Exploring a minibinder's interface with a DUF551 domain-containing protein

The surface our binder covers is a patch of strands and loops on a DUF551 domain-containing protein, where acidic and nonpolar side chains lie near a lysine and a tyrosine.

Here is the target: MERNIDMGQTVEEAAHFFAESRSSGSALPAYYHGFIAGAEWQAKQSPWISVEERLPECNTEVVIYHEYRFYVGFMYYSMKSIWWRVNEDERTDMIVSEYDFWMPIPDLGE

And here is the starting binder, a helical protein of 75 residues: QSDAEVEEIISKSIDALNNGASADTLEFLIAMAEKILEKVENDDSPKTPEQKQDKENKIKTLKLLIKLLKRELAQ

Predicted starting complex, target first:
Amino acid sequence: MERNIDMGQTVEEAAHFFAESRSSGSALPAYYHGFIAGAEWQAKQSPWISVEERLPECNTEVVIYHEYRFYVGFMYYSMKSIWWRVNEDERTDMIVSEYDFWMPIPDLGE
Amino acid sequence: QSDAEVEEIISKSIDALNNGASADTLEFLIAMAEKILEKVENDDSPKTPEQKQDKENKIKTLKLLIKLLKRELAQ
């Protein structure tokens, strides 16, 4: 099923086409800039999940954003704290922070 | 305010978040977590850098759990 074929346009090309198809004269700049703003908003939508919104399943490998760096690892609970354990350094456990984000590991065939 | 209290509230809070809980249970867990957080924050027994870091880690974890429990209650 190919109902959602990617058009292959740059956002500026699509915005210009949209503005021309929807308007003429003095309204064209408003439609153009509205399309650009909408596309930029869509591109900024993140697959990242905040730890304040929902924790990942324990012992499940995820992509982690912690203190401006990216890791692959998992969450686990130990005694008195919630931790990230990351695979880059087997001794690196990091306390889970309210500012952290995570996302599931993407499937390679998608 | 023992480490056992911190461990217990973490376990119960995670169970409630993963499996769902009544509003009354969530309110109880929030109140208990806030009391335990206050006790940990006011505990001056940590002296070494390692002990102080352990205290800060507990505080961060408790604060995160309280936010998650409150978010769950608000749904």
């Amino acid at each position: 099923m190919e109902r959602n074929i990617d058009m292959g346009q740059t956002v500026e090309e699509a915005a210009h086409f949209f503005a021309e198809s929807r308007s003429s004269g003095s309204a064209l700049p408003a439609y153009y800039h509205g399309f650009i703003a909408g596309a930029e908003w869509q591109a900024k939508q993140s697959p990242w999940i905040s730890v304040e919104e929902r924790l990942p399943e324990c012992n499940t490998e995820v992509v982690i954003y912690h203190e401006y760096r990216f890791y692959v690892g998992f969450m686990y609970y130990s005694m008195k704290s919630i931790w990230w354990r990351v695979n880059e350094d087997e001794r690196t456990d990091m306390i889970v922070s309210e500012y952290d984000f995570w996302m599931p590991i993407p499937d390679l065939g998608e | 305010q023992s480490d056992a209290e911190v461990e217990e509230i973490i376990s119960k809070s995670i169970d409630a978040l993963n499996n769902g809980a009544s509003a009354d249970t969530l309110e109880f867990l929030i109140a208990m977590a806030e009391k335990i957080l206050e006790k940990v924050e006011n505990d001056d027994s940590p002296k070494t850098p390692e002990q102080k870091q352990d205290k800060e880690n507990k505080i961060k974890t408790l604060k995160l759990l309280i936010k998650l429990l409150k978010r769950e209650l608000a749904q």

The binder's first helix lies against target Y77 and K80. Its third helix runs past target I95, S81 and I82 to the loop spanning V51 to L55. Every structure and outcome we will see is a model's prediction, untested by experiment. Each step alters the binder and is compared with the baseline, the best design so far.

1. We begin with I10T and K60Y together. Binder I10 rests against target K80, and binder K60 against target I95. This variant is predicted to be a far worse binder than the baseline. It has no reliable modelled position on the target, so there are no new contacts to examine and we cannot tell which substitution is responsible. Both are dropped.

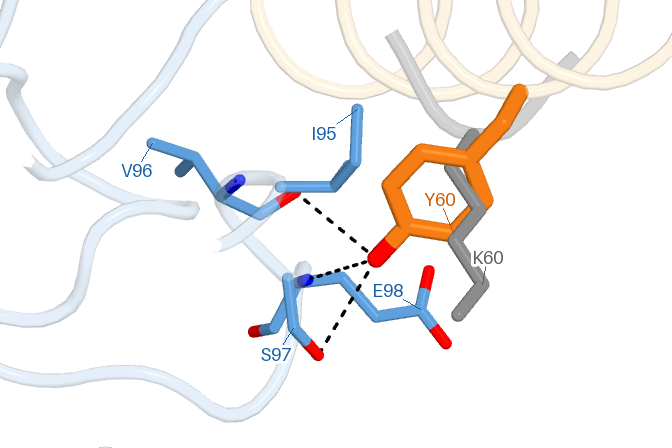
K60Y near target I95, V96, S97 and E98, with the old side chain in gray, the new one in orange and target residues in blue. Here and below, any dashes link polar atoms that lie close in one sampled model; the description keeps to bonds found in a majority of the models.

2. Next is T61H, in the third helix. The threonine touches target S81 and I82 and hydrogen-bonds to the I82 backbone. Relative to the baseline, T61H is expected to bind far better. Histidine keeps those contacts, reaches target I95 and adds a hydrogen bond to the V96 backbone. Its ring, with a nitrogen on either side, seems well suited to bridging these stretches of chain. Binder I10 also gains target I82, and binder S11 gains target Y77, although binder K67 loses its salt bridge to target E98. We carry H61 forward.

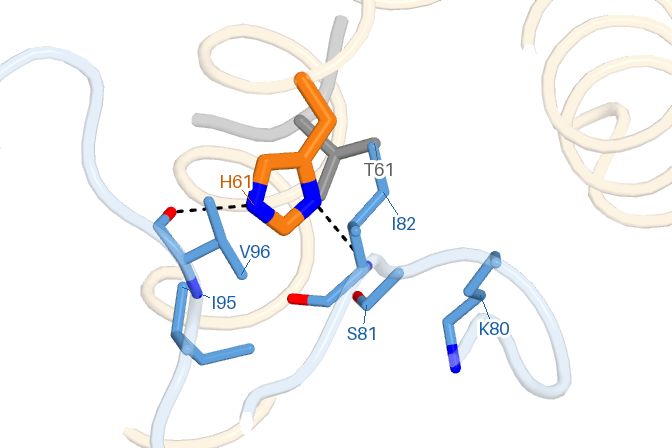
T61H among target K80, S81, I82, I95 and V96.

3. Now we pair D3E with L65M. Binder D3 lies against target K80, and binder L65 against target I82. In this mutant, predicted binding is greatly diminished. The glutamate forms a salt bridge with K80 and the methionine still touches I82, but binder I10 loses K80. Flexible methionine may fit less snugly than leucine, though either substitution could be the cause. We keep neither.

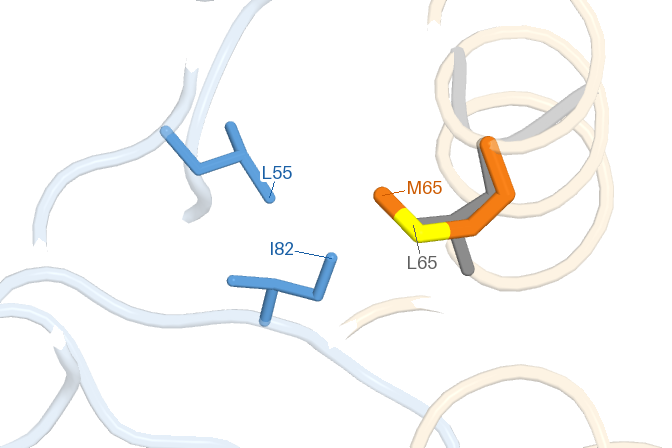
L65M beside target L55 and I82.

4. This step combines V6I and H61T. Binder V6 touches target K80, while H61 spans target S81, I82, I95 and V96. Computed against the baseline, the outcome is negative for binding. I6 still touches K80, but threonine gives up I95 and the V96 hydrogen bond. The contacts of binder S11 with target Y77 and binder I14 with target I82 also go, while the K67 salt bridge to target E98 returns. Step 2 points to the missing histidine as the likely cause, and the baseline stands.

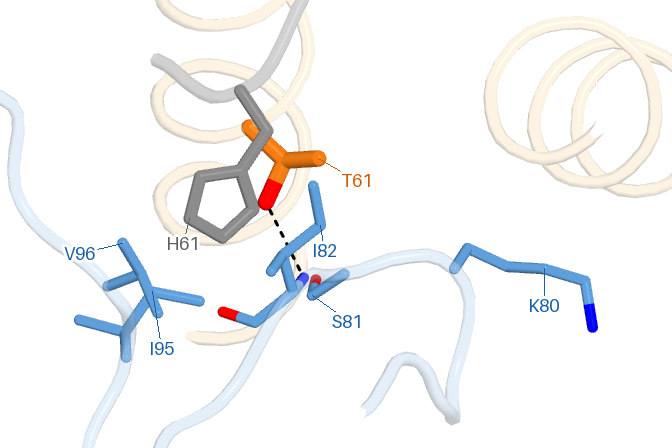
H61T among target K80, S81, I82, I95 and V96.

5. We turn to S11N, in the first helix, where the serine sits against target Y77 and hydrogen-bonds to it. Following S11N, predicted binding is reduced. Asparagine only grazes the tyrosine, and binder I10 loses target I82. The larger side chain may not fit where the helix approaches Y77, so we set it aside.

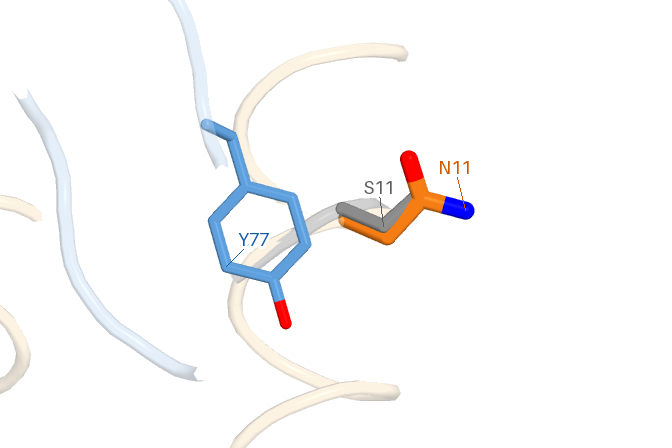
S11N next to target Y77.

6. Consider L68Q. This binder leucine nestles against target E52, E53 and L55. The variant's predicted affinity sinks far below the baseline. Glutamine hydrogen-bonds to the backbone of E52 and E53 and touches R54 and L55. Binder R71 gains a hydrogen bond to the E53 backbone, while binder K67 packs less against E52. Polar groups must shed water to make such bonds, and the return apparently falls short of leucine's compact, nonpolar fit. Leucine stays.

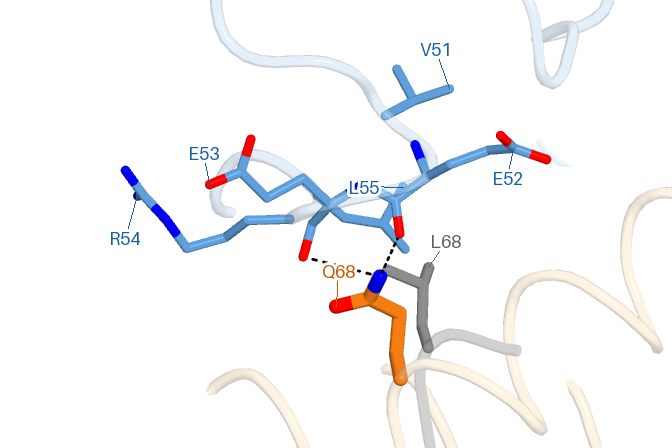
L68Q along the target loop from V51 to L55.

7. Here we make S11A and N18H. Binder S11 hydrogen-bonds to target Y77, and binder N18 touches target E57. This variant is predicted to be a better binder than the baseline. Alanine keeps contact with Y77 without the hydrogen bond, while histidine lies against target P56 and E57 and bonds to the P56 backbone. A small, helix-friendly alanine could help, as could the longer reach at position 18, but we cannot divide the credit. Both join the baseline.

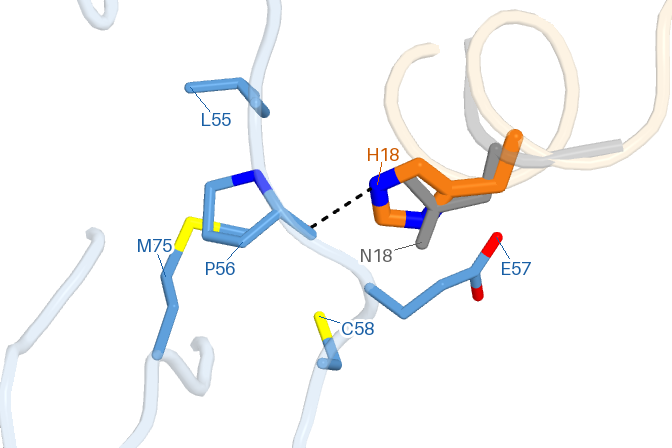
N18H near target L55, P56, E57 and C58.

8. Our next pair is I10Q and H61W. Binder I10 now touches target Y77, K80 and I82, and H61 bonds to the backbone of target I82 and V96. Relative to the baseline, this variant is expected to bind far worse. No dependable placement on the target emerges. Glutamine may be too polar for its surroundings, or tryptophan too bulky. As in step 1, losing I10 accompanies a large drop, but again another substitution comes with it. Neither is kept.

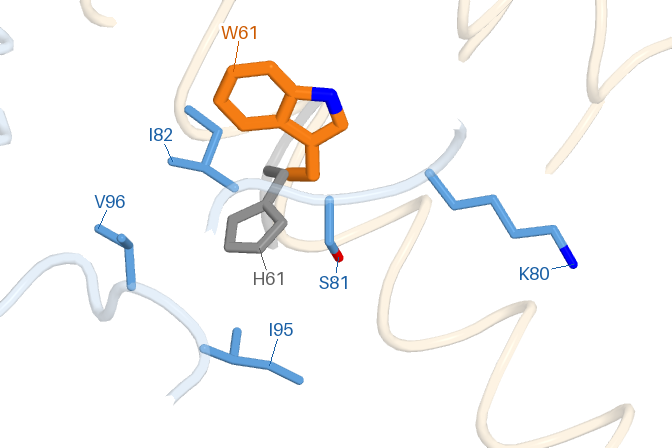
H61W with target K80, S81, I82, I95 and V96.

9. Now take E7M with K60R. Binder E7 lies against target K80, and binder K60 only brushes target I95, V96 and E98. In this mutant, predicted binding is roughly preserved. Methionine still touches K80, and arginine forms a salt bridge with E98. An exposed charge pair may be worth little in water, or the substitutions may offset each other. The baseline is unchanged.

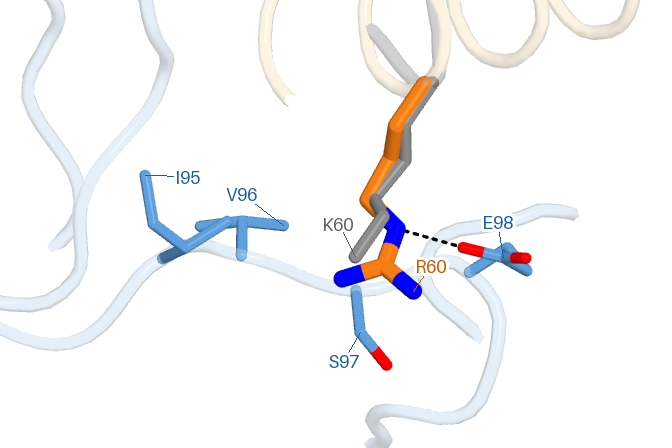
K60R facing target I95, V96, S97 and E98.

10. I9A trims a first-helix residue that has no lasting contact with the target. Computed against the baseline, the outcome is essentially flat for binding. Alanine makes no steady contact either, although neighbouring I10 picks up target S81. Position 9 seems to contribute little, and we leave it as isoleucine.

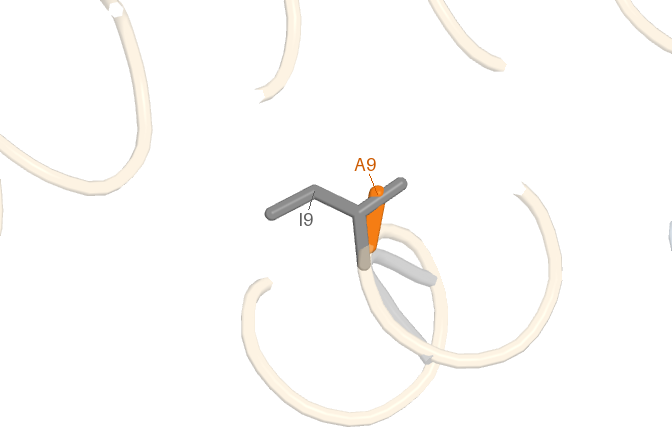
I9A, with no target residue close enough to draw.

11. D44E lengthens an acidic side chain in a binder loop, away from the interface. Following D44E, predicted binding is practically unaltered. Glutamate keeps the charge and likewise stays clear of the target, which presumably explains the result. We do not adopt it.

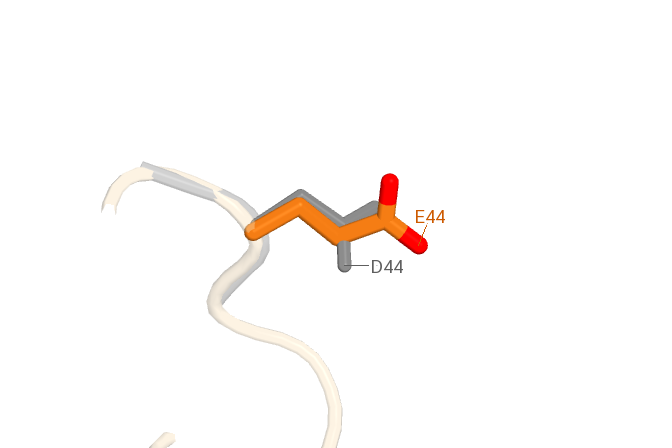
D44E, with no target residue near enough to show.

12. A4G removes a methyl group near the start of the first helix, where the alanine has no regular partner on the target. The variant's modelled affinity stays about level with the baseline. Glycine has no partner either. It often weakens helices, but perhaps matters less this near the end. Alanine remains.

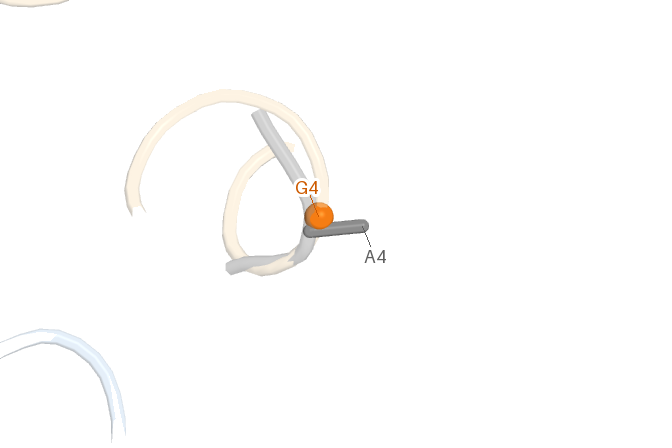
A4G, with no target residue within drawing range.

13. Next comes H18Q. The binder histidine touches target P56 and E57 and bonds to the P56 backbone. This variant is predicted to be about as good a binder as the baseline. Glutamine stays against E57 and hydrogen-bonds to the backbone of P56 and C58. Either polar side chain can apparently serve this loop, and we stay with histidine.

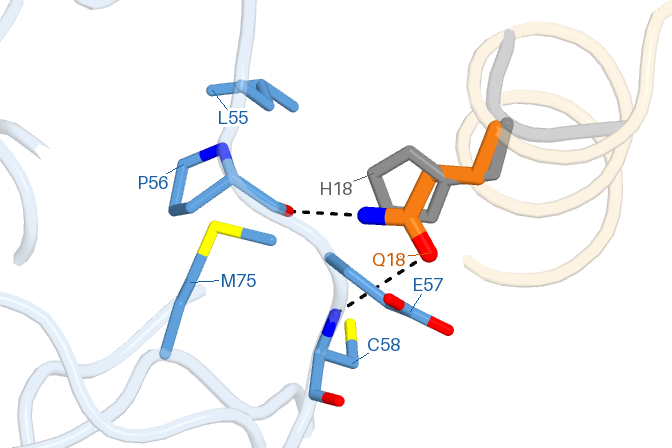
H18Q near target P56, E57 and C58.

14. With I14Y, we replace a binder residue that rests on target Y77 and I82. Relative to the baseline, I14Y is predicted to bind worse. Tyrosine touches target L55, C58, M75 and Y77 and bonds to the backbone of P56 and C58, while binder H18 gains L55. Yet the contact with I82 disappears. That loss, or the strain of housing a large ring, may outweigh the additions. We retain isoleucine.

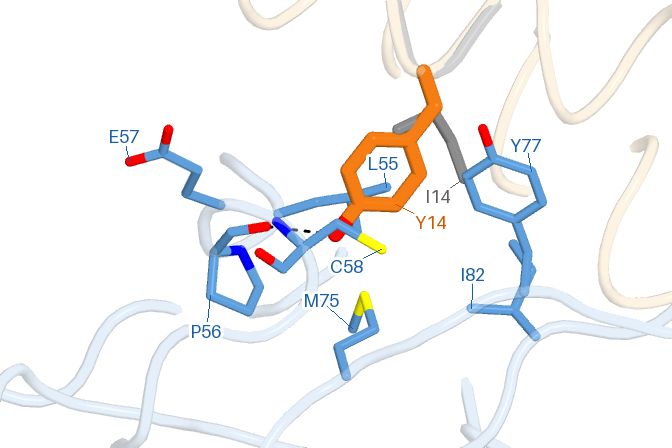
I14Y among target L55, P56, C58, M75, Y77 and I82.

15. L17H changes a binder leucine that makes only glancing contact with target L55. In this mutant, predicted binding is about the same. Histidine settles against target R54 and L55 and hydrogen-bonds to the L55 backbone. At the rim of the interface, that bond may simply replace one to water. It is not carried forward.

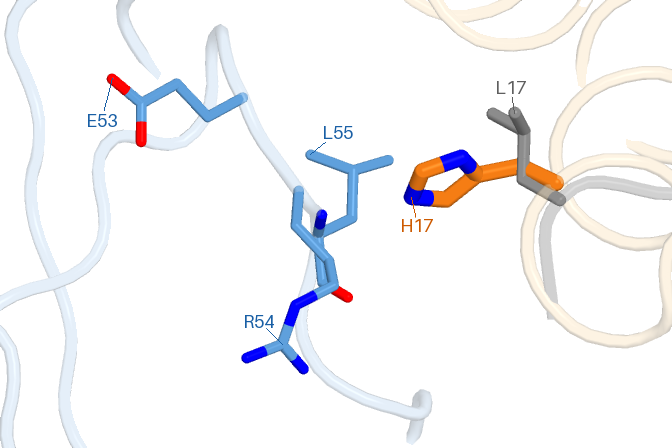
L17H beside target E53, R54 and L55.

16. Now we combine E7N and L68F. Binder E7 touches target K80, and binder L68 touches target E52, E53 and L55. Computed against the baseline, the outcome is strongly negative for binding. Asparagine bonds to the K80 backbone, and phenylalanine extends to target R54. Elsewhere, binder I10 and I14 gain target S81 and C58, but binder I14, H18 and L64 lose target I82, P56 and V51, respectively. This suggests the binder shifts in its seat, though the step cannot say which substitution moves it. Both are discarded.

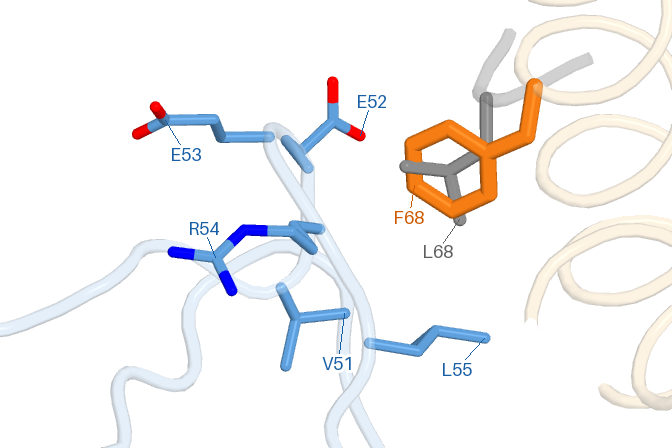
L68F against target V51, E52, E53, R54 and L55.

17. K58M replaces a third-helix lysine that lies against target K80. Following K58M, predicted binding is enhanced. Methionine touches the same residue, so the contacts alone do not explain the gain. A likely reason is that it removes repulsion between positive charges while still covering the hydrocarbon stem of K80. M58 enters the baseline.

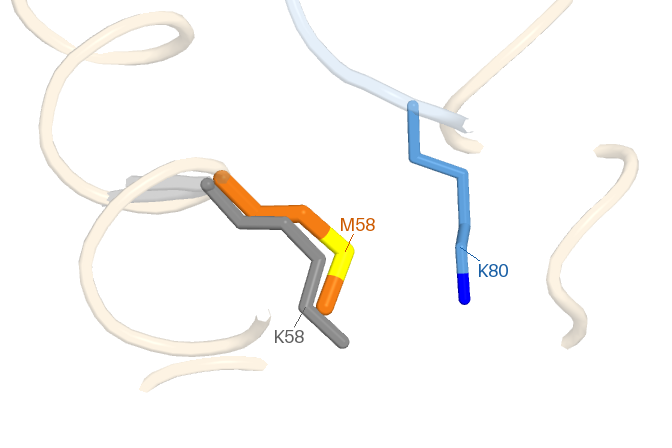
K58M next to target K80.

18. We try L68F by itself, the leucine still resting on target E52, E53 and L55. The variant's predicted affinity falls below the baseline. Phenylalanine again adds R54, while binder K67 and R71 trade their packing on target E52 and E53 for backbone hydrogen bonds. With step 6, this suggests that the loop needs leucine's size and shape as well as its nonpolar character. The ring probably accounts for some of the loss in step 16, too. We keep L68.

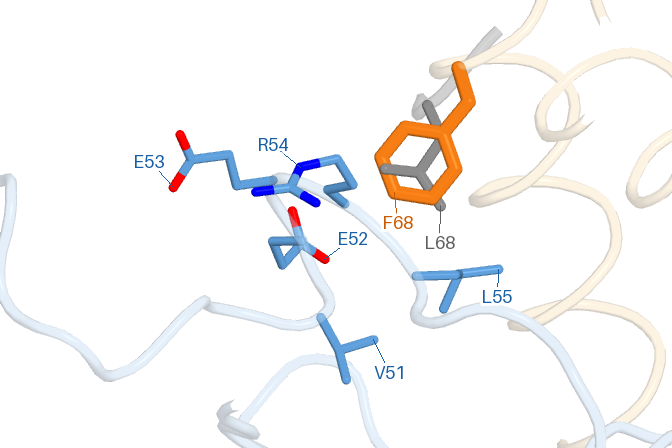
L68F alongside the target loop from V51 to L55.

19. E27K reverses a charge on the binder's second helix, at a position with no sustained target contact. This variant is predicted to bind about as well as the baseline. Lysine does not engage the target either, so the charge is probably too remote to matter. We keep the glutamate.

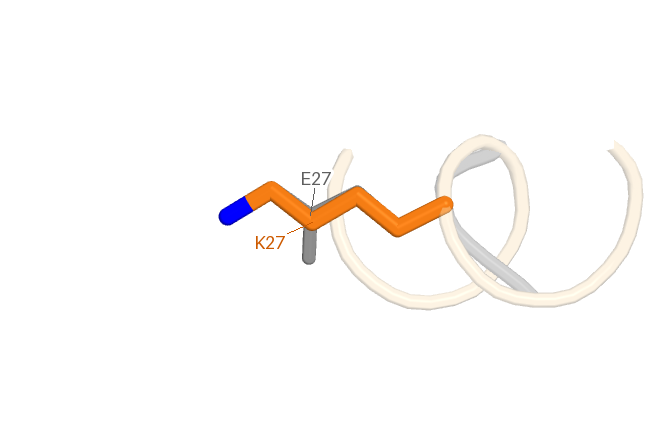
E27K, with no target residue nearby to draw.

The best design overall is therefore the one from step 17, carrying S11A, N18H, K58M and T61H. It is predicted to bind far better than the starting design, and its interface is modelled with confidence.

Its sequence is: QSDAEVEEIIAKSIDALHNGASADTLEFLIAMAEKILEKVENDDSPKTPEQKQDKENMIKHLKLLIKLLKRELAQ

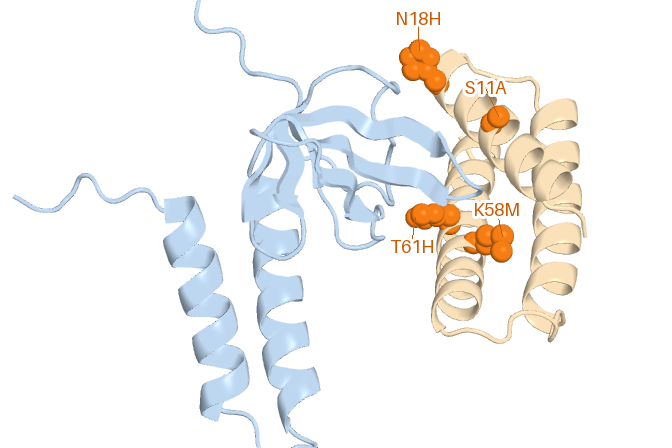
The whole final complex, with the target in pale blue, the binder in pale orange and side chains that differ from the start as orange spheres.

So what does this target want? The predictions favor histidine at binder position 61, bridging the backbone of target I82 and V96, and leucine at 68, fitted against target E52, E53 and L55. Beside target K80, they favor uncharged methionine over lysine at 58. Around target Y77 and I82, they favor isoleucine at 14 and a small residue at 11. Binder I10 and L65 look worth preserving, though they change only in paired substitutions. At 18, histidine and glutamine serve about equally. Binder D3 and K67 supply salt bridges to target K80 and E52.

The predictions discourage asparagine at 11, tyrosine at 14, and glutamine or phenylalanine at 68, and they show little return from changes at the rim or away from the target. Above all, they favor side chains that fit the existing packing, since extra hydrogen bonds and salt bridges repeatedly appear here with no gain in predicted binding.